The target is ribonuclease P protein component 2 from Archaeoglobi, part of the enzyme that trims precursor tRNAs. The site combines a largely hydrophobic helical surface with neighbouring strands and loops, and the binder is a 70-residue miniprotein of three helices. Every structure and every effect on binding described here is computed rather than measured.

Target sequence: MRLPSSLRSRKRYIAFRIIAENSVDGRLLWDAMMRSLSSLFGEIEAAGCEMKLEEFDGRKGIVSCKLESLQKVMIAITLIESLGNEKAGIVTLATSGTLRSCKKKLGVVS

Starting binder, our current lead as we begin: DEEESEEERERRARKIARRLKRLSRRIKKPSGDPEIIKAQERQLRQIKRLAEKSSGSLFKVLRKVLKALQ

Structure prediction before any mutation:
Amino acid sequence: MRLPSSLRSRKRYIAFRIIAENSVDGRLLWDAMMRSLSSLFGEIEAAGCEMKLEEFDGRKGIVSCKLESLQKVMIAITLIESLGNEKAGIVTLATSGTLRSCKKKLGVVS
Amino acid sequence: DEEESEEERERRARKIARRLKRLSRRIKKPSGDPEIIKAQERQLRQIKRLAEKSSGSLFKVLRKVLKALQ
């Protein structure tokens, strides 16, 4: 099956929340996400996911990746056990095909 | 892009298994916010379903690990 070039690198957006006592630094979060992904699947595979931290306010945010890498990214962030030296976890809230839709789901807490 | 050797694959599987075991223990402990606990339980179920529905070497390793954890 041949896909049109406009559909080859479809992205997915994952809304998430941090489970931690205090707000978390975005660089610390990114490093933990990338380290988890690389540790589980290898550096080449991790880079191929094209994971990117789109938004983060210290408590919740959105991370993106290629559609075909969604499962790997979901596994990697779910298995994070600490951020820096503090115990912490990440809970995924929703996924969507657009950043706009994902922002809407992140803002709808109730 | 060469697939991992059998030895490297087993090492990765054991690493994933340890992390899944620790996550399962954290979810089962009645500590913290009940809503967060429920969210983590849903997330673990989502990971299990993703592993069952997916194909490829990654998910073969993940399914093997999940079976070992019971």

## Round 1: Ile16Val

In the model, does Ile16Val tighten or loosen the complex?

Prediction: Neither; it is about as tight as the current lead's. Ile16, in the binder's first helix, rests against target Leu40. The smaller valine keeps that contact and also meets target Leu79, so either branched side chain seems to fit. Ile16 stays.

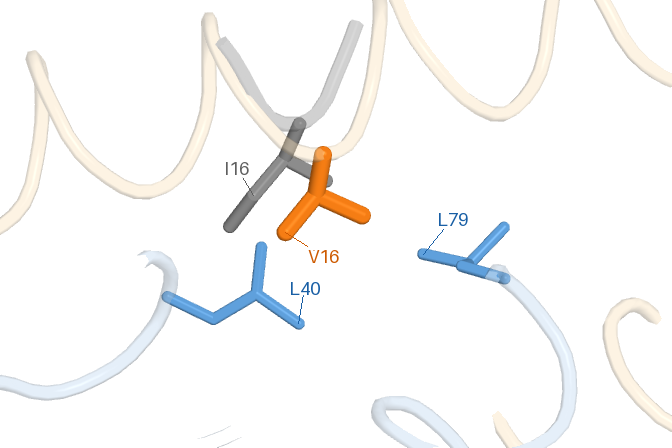
Ile16Val, with the old side chain in gray, the new one in orange, and target Leu40 and Leu79 in blue. In every panel, a dashed line is a polar contact in that particular model; the description keeps to bonds found in a majority of the models.

## Round 2: Ala39Trp

Consider Ala39Trp in the second helix. Is it worth making?

Prediction: Not for binding; little change is expected. Alanine touches target Val91, and tryptophan also reaches target Ile19, Ala88 and Gly89. But the binder shifts and its Ile36 leaves target Ile19, so gains and losses may cancel. We keep alanine.

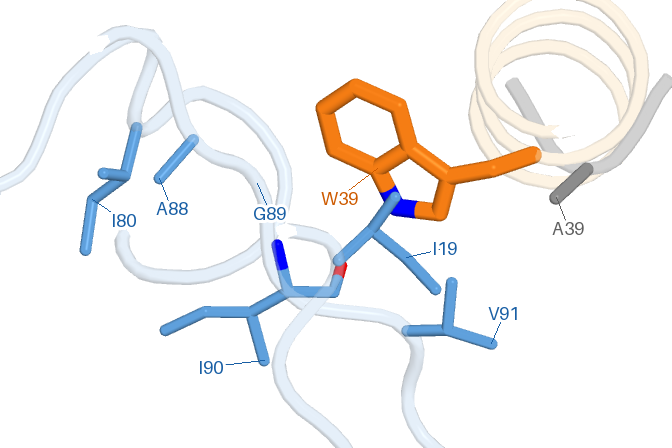
Ala39Trp near target Ile19, Ala88, Gly89 and Val91, with the old binder laid onto the new pose.

## Round 3: Arg12Asp/Gln40Met

If Arg12Asp/Gln40Met were adopted, would it be worth keeping?

Prediction: No, modelled binding declines. Arg12, in the first helix, lies against target Leu40 and Phe41 and hydrogen-bonds to the target backbone at Ser39 and Leu40. Gln40, in the second, only grazes target Ile19. The variant cannot be placed reliably and is dropped. A short, charged aspartate may suit that hydrophobic patch poorly, but methionine could share the blame.

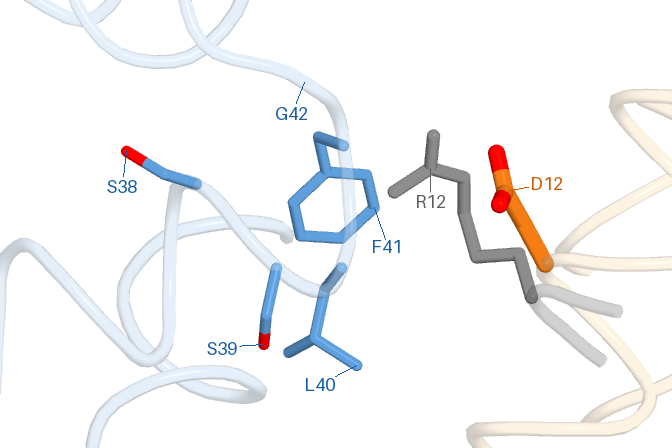
Arg12Asp beside target Ser39, Leu40 and Phe41.

## Round 4: Ile47Leu/Leu62Phe

Does Ile47Leu/Leu62Phe make the modelled complex tighter or looser?

Prediction: Neither, to any clear degree. In the second helix, Leu47 covers target Ile75 and Thr78 just as isoleucine does. In the third, Phe62 reaches target Ile75, where leucine has no lasting contact. The added contact brings no evident benefit, and the current lead stands.

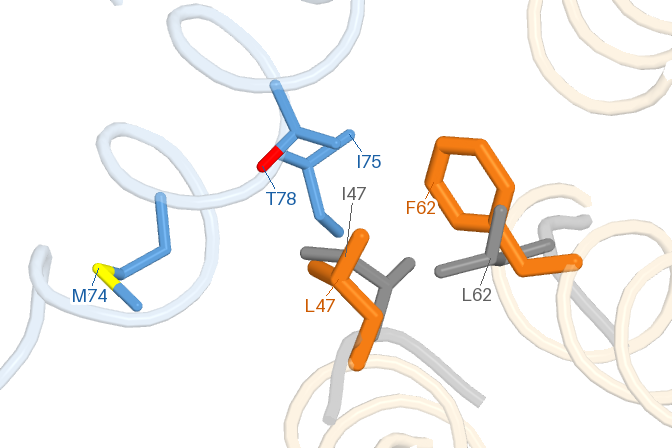
Ile47Leu/Leu62Phe with target Met74, Ile75 and Thr78.

## Round 5: Arg26Lys/Phe59Tyr

Is Arg26Lys/Phe59Tyr worth a try?

Prediction: Not for binding, which is expected to hold level. Arg26 in the first helix skims target Glu81, and Phe59 in the third skims target Ile75. Neither replacement holds a contact, and although the second helix gains hydrogen bonds to the target backbone, the pair is not kept.

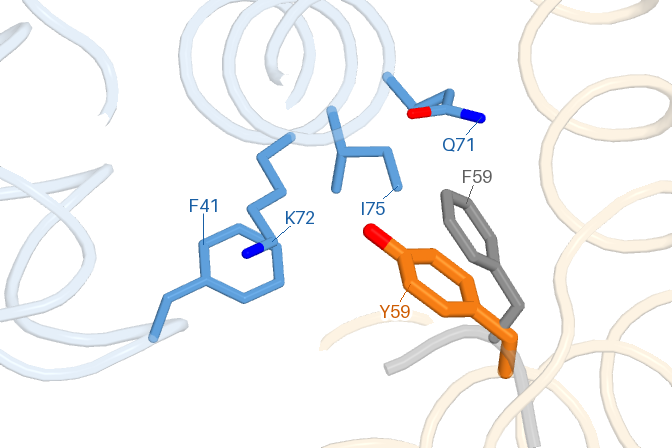
Phe59Tyr with target Phe41, Gln71, Lys72 and Ile75.

## Round 6: Arg22His

Would Arg22His be worth keeping for binding purposes?

Prediction: Not especially; computed binding barely changes. Arg22, in the first helix, forms a salt bridge with target Glu81, which histidine hardly reaches. The bridge may be worth little, or new contacts between binder Gln43 and target Thr92 may compensate. Arg22 remains.

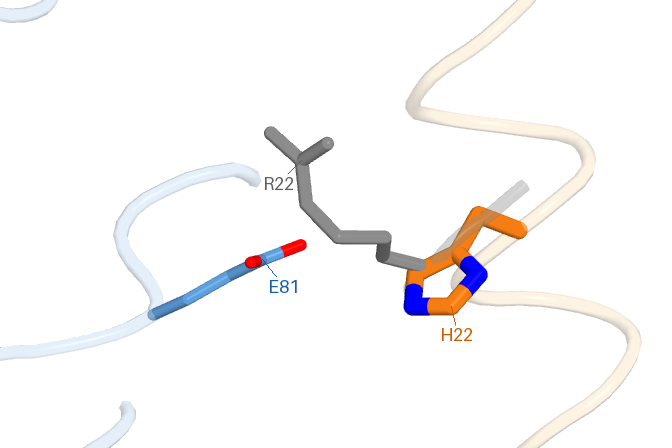
Arg22His with target Glu81.

## Round 7: Arg19His/Arg26Phe

Does Arg19His/Arg26Phe tighten or loosen the complex?

Prediction: It loosens the modelled complex. In the current lead's first helix, Arg19 lies against target Leu79, while Arg26 is peripheral. Histidine may lack the reach of arginine's long stem, but with two substitutions and no dependable pose, the cause is uncertain. Both are discarded.

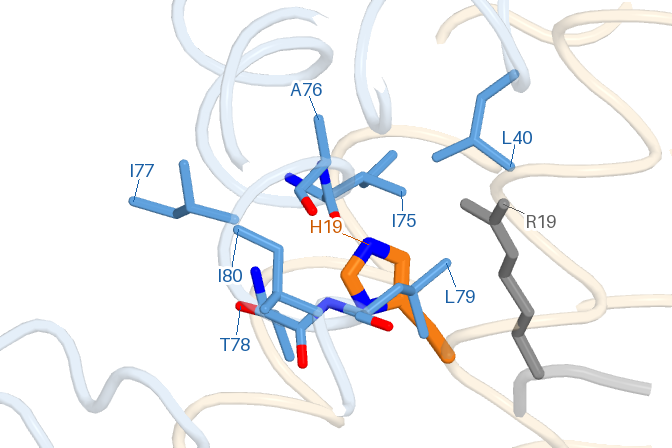
Arg19His laid onto the earlier design's pose, near target Leu40, Thr78 and Leu79.

## Round 8: Gln43Leu

What about Gln43Leu: is it worthwhile?

Prediction: Probably not; binding is predicted to fall. Gln43, in the second helix, sits against target Thr78 and Val91, hydrogen-bonding to that threonine and to the backbone of target Ile90. Leucine's side chain can make neither bond, which may explain why the variant finds no convincing placement. Glutamine stays.

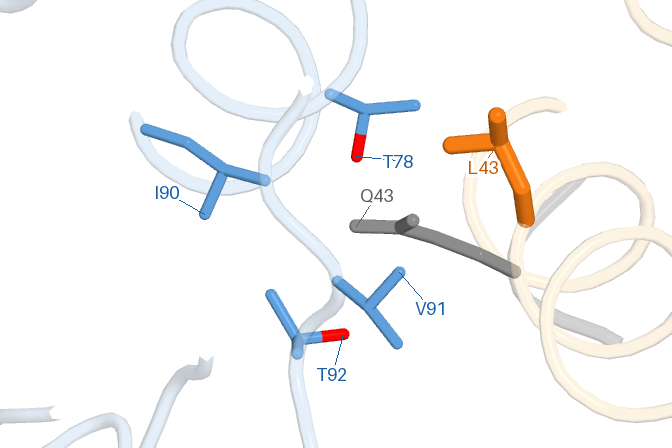
Gln43Leu laid onto the earlier design's pose, with target Thr78, Ile90, Val91 and Thr92.

## Round 9: Arg22Asp/Arg26Asp

If we reversed two charges with Arg22Asp/Arg26Asp, would that be worth keeping?

Prediction: Not especially; modelled binding hardly moves. The salt bridge to target Glu81 disappears, and neither aspartate engages the target. This suggests that the current lead, which we retain, depends little on either arginine.

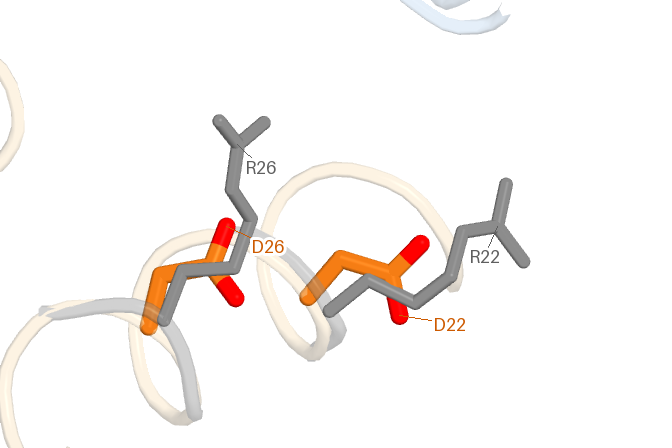
Arg22Asp/Arg26Asp, with the old binder laid onto the new pose and no target residue close enough to draw.

## Round 10: Leu20Ser/Arg26Leu

Is the complex tighter or looser with Leu20Ser/Arg26Leu?

Prediction: Looser, in the model. Leu20, in the first helix, presses on target Leu79, and the variant has no trustworthy pose. Since peripheral position 26 tolerates lysine and aspartate, trading a hydrophobic contact for a small polar serine is the likelier cause, though it is not tested alone. Neither substitution is kept.

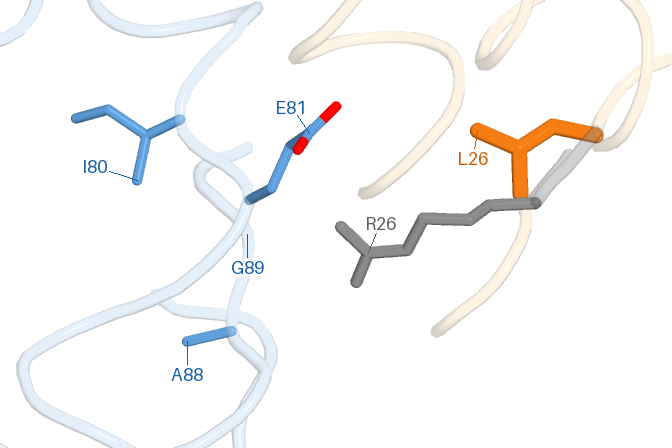
Arg26Leu laid onto the earlier design's pose, near target Ile80, Glu81, Ala88 and Gly89.

## Round 11: Phe59Arg

Suppose we make Phe59Arg. Is it worth it?

Prediction: Not for binding; no real change is expected. Phenylalanine only brushes target Ile75, and arginine finds no stable partner. Binder Gln46 gains a hydrogen bond to target Thr92 while binder Ile47 leaves target Ile75, perhaps an even trade. Phe59 stays.

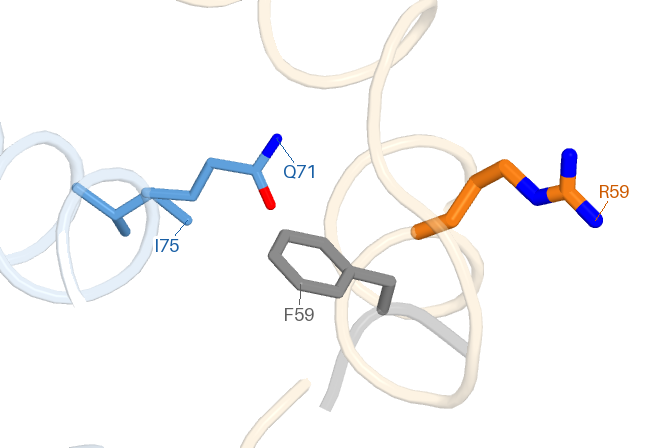
Phe59Arg with target Gln71 and Ile75.

## Round 12: Gln43Ile

Would Gln43Ile earn a place in the binder?

Prediction: No, computed binding declines. Isoleucine, like leucine, cannot supply glutamine's hydrogen bonds to target Thr78 and Ile90, and again the pose is uncertain. Two hydrophobic replacements now suggest that the amide matters, and it is retained.

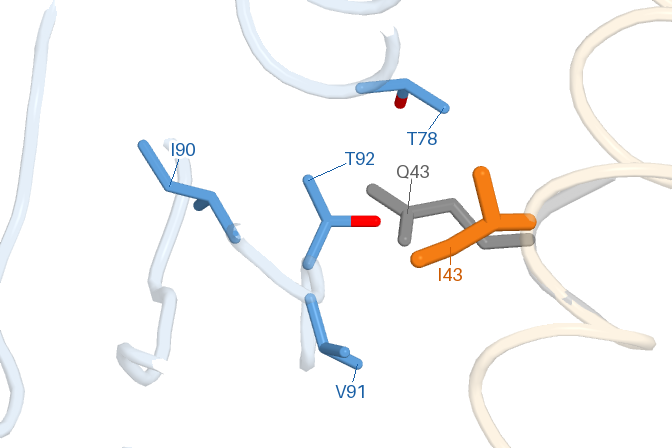
Gln43Ile laid onto the earlier design's pose, with target Thr78, Ile90, Val91 and Thr92.

## Round 13: Arg26Gln

In the model, does Arg26Gln tighten or loosen the complex?

Prediction: Neither; binding is much the same. Glutamine gives up a glancing contact with target Glu81, consistent with position 26 contributing little in this pose. The current lead is unchanged.

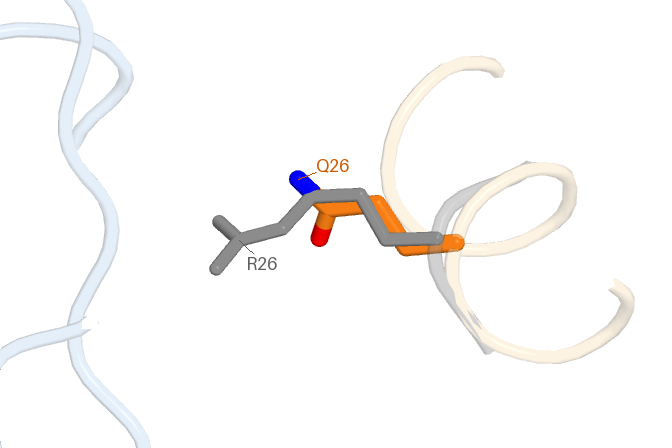
Arg26Gln, with the old binder laid onto the new pose and no target residue near enough to show.

## Round 14: Arg19Trp/Gln40Val

Is Arg19Trp/Gln40Val worth making?

Prediction: Probably not; weaker binding is expected. Arg19 leans on target Leu79 and Gln40 lightly touches target Ile19, but their replacements cannot be positioned with confidence. Tryptophan may be too bulky, or valine may be unfavorable in the helix. We cannot separate the two, and both are dropped.

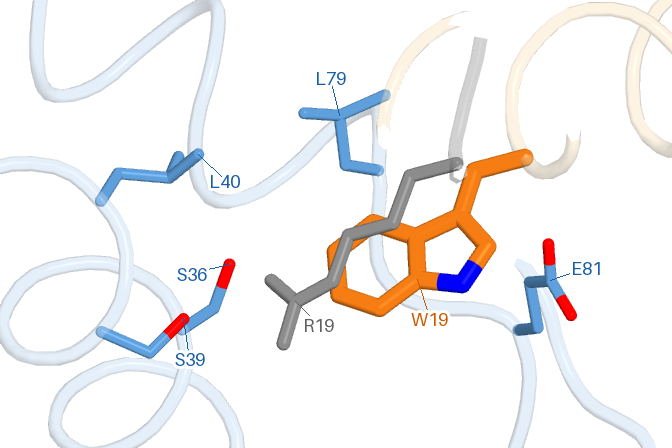
Arg19Trp with target Ser36, Leu40, Leu79 and Glu81.

## Round 15: Arg19Gln

If Arg19Gln were adopted, would it help binding?

Prediction: Not especially; predicted binding barely changes. Glutamine preserves the contact with target Leu79, so positive charge appears unnecessary here. A flexible, unbranched stem may matter more, which would fit the losses with the pairs containing histidine and tryptophan. Arg19 stays.

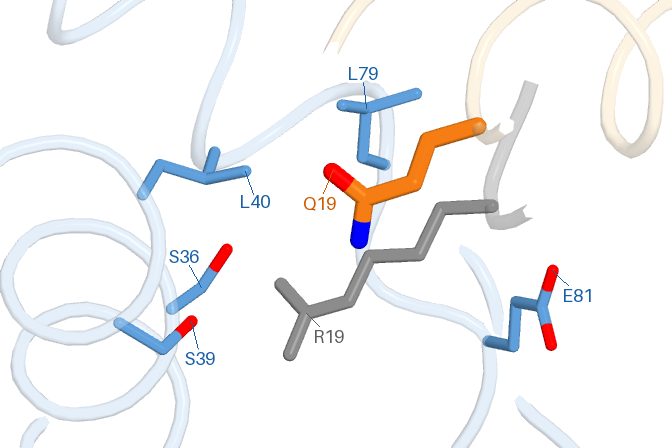
Arg19Gln with target Ser36, Leu40, Leu79 and Glu81.

## Round 16: Arg12Phe

Does Arg12Phe tighten or loosen the complex?

Prediction: It tightens the modelled complex. Phenylalanine gives up arginine's hydrogen bonds to the target backbone but still covers target Leu40 and Phe41, a patch that plausibly prefers an aromatic ring to a charged group. The binder also shifts: its Gln43 bonds to the backbone of target Thr78, its Gln46 bonds to target Thr92, and its Ile47 meets target Leu79. This becomes the current lead.

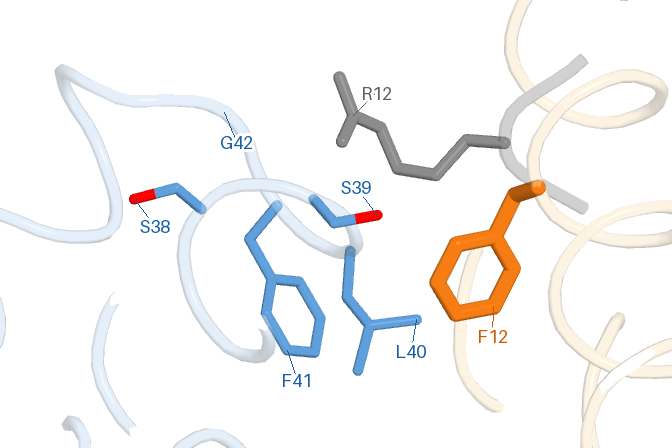
Arg12Phe beside target Ser39, Leu40 and Phe41.

## Round 17: Arg42Glu

Consider Arg42Glu in the second helix. Is it worth it?

Prediction: Probably, yes; a gain in binding is predicted. Arg42 rests on target Val91, which glutamate only grazes, while binder Gln46 settles against target Thr92. These small changes do not readily explain the gain. Glu42 joins Phe12 in the current lead.

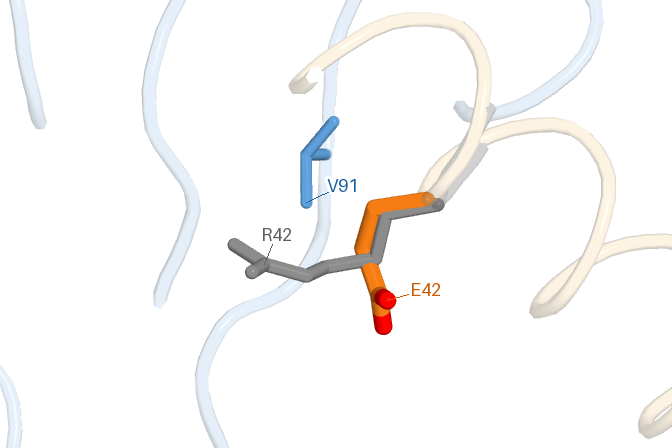
Arg42Glu with target Val91.

## Round 18: Gln40His/Leu50Met

If Gln40His/Leu50Met were adopted, would it be worth keeping?

Prediction: Yes, modelled binding improves greatly. In the current lead, Gln40 lies against target Ile19; histidine instead contacts target Glu81 and hydrogen-bonds to the backbone of target loop residues Glu81 and Ala88. Farther along the second helix, Met50 keeps leucine's contacts with target Met74 and Ile75 and extends to target Thr78. Binder Arg26 also gains a salt bridge to target Glu81.

Histidine's ring can both donate and accept hydrogen bonds, and flexible methionine may follow the helical surface better. Either or both could account for the gain, and both are carried forward.

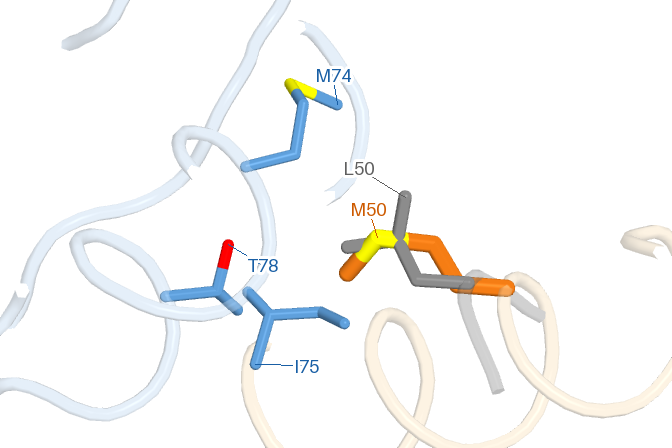
Leu50Met with target Met74, Ile75 and Thr78.

## Round 19: Ser31Asp

Does Ser31Asp make the modelled complex tighter or looser?

Prediction: Neither; it stays about level with the current lead. Ser31, in the loop after the binder's first helix, hydrogen-bonds to target Lys87 through both backbone and side chain. Aspartate forms a salt bridge instead, apparently an even exchange. Serine stays.

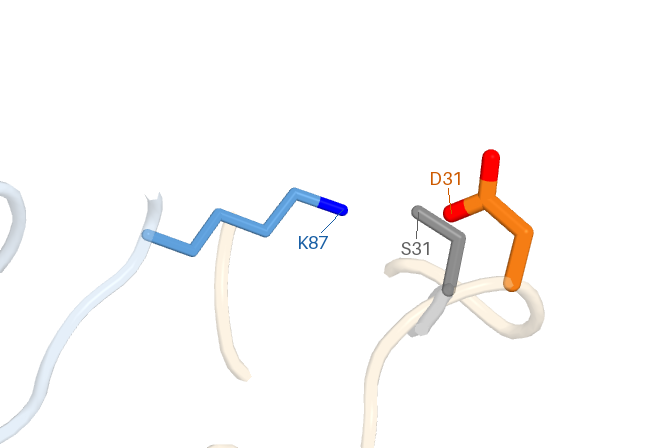
Ser31Asp with target Lys87.

## What the target wants

The best design comes from round 18 and carries Arg12Phe/Gln40His/Arg42Glu/Leu50Met. It is predicted to bind far better than the starting design, through a confidently modelled interface.

Final binder: DEEESEEERERFARKIARRLKRLSRRIKKPSGDPEIIKAHEEQLRQIKRMAEKSSGSLFKVLRKVLKALQ

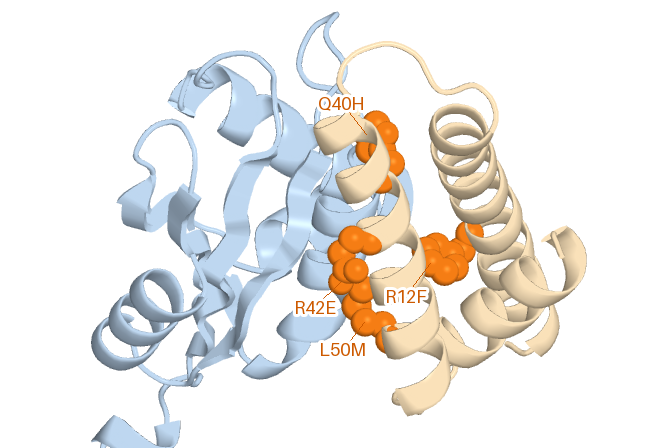
The whole final complex, with the target in pale blue, the binder in pale orange, and the side chains that differ from the start as orange spheres.

The predictions favor hydrophobic cover for the target's helices: an aromatic ring at binder position 12 over target Leu40 and Phe41, and nonpolar side chains at 16, 20, 47 and 50 along target Met74, Ile75, Thr78 and Leu79. At binder position 19, a flexible arginine or glutamine serves.

Beside the target's strands and loops, they favor side chains that hydrogen-bond to its backbone. Binder Gln43 is the clearest case, while His40 is supported only together with Met50. Glutamate is preferred to arginine at binder position 42, for reasons that remain unclear.

The predictions argue against leucine or isoleucine at binder position 43 and, less certainly because the substitutions come in pairs, against aspartate at 12, rings at 19 and serine at 20. They show little response to charge at 22, 26 and 59 in the starting design, or to the extra contacts made by larger rings at 39 and 62.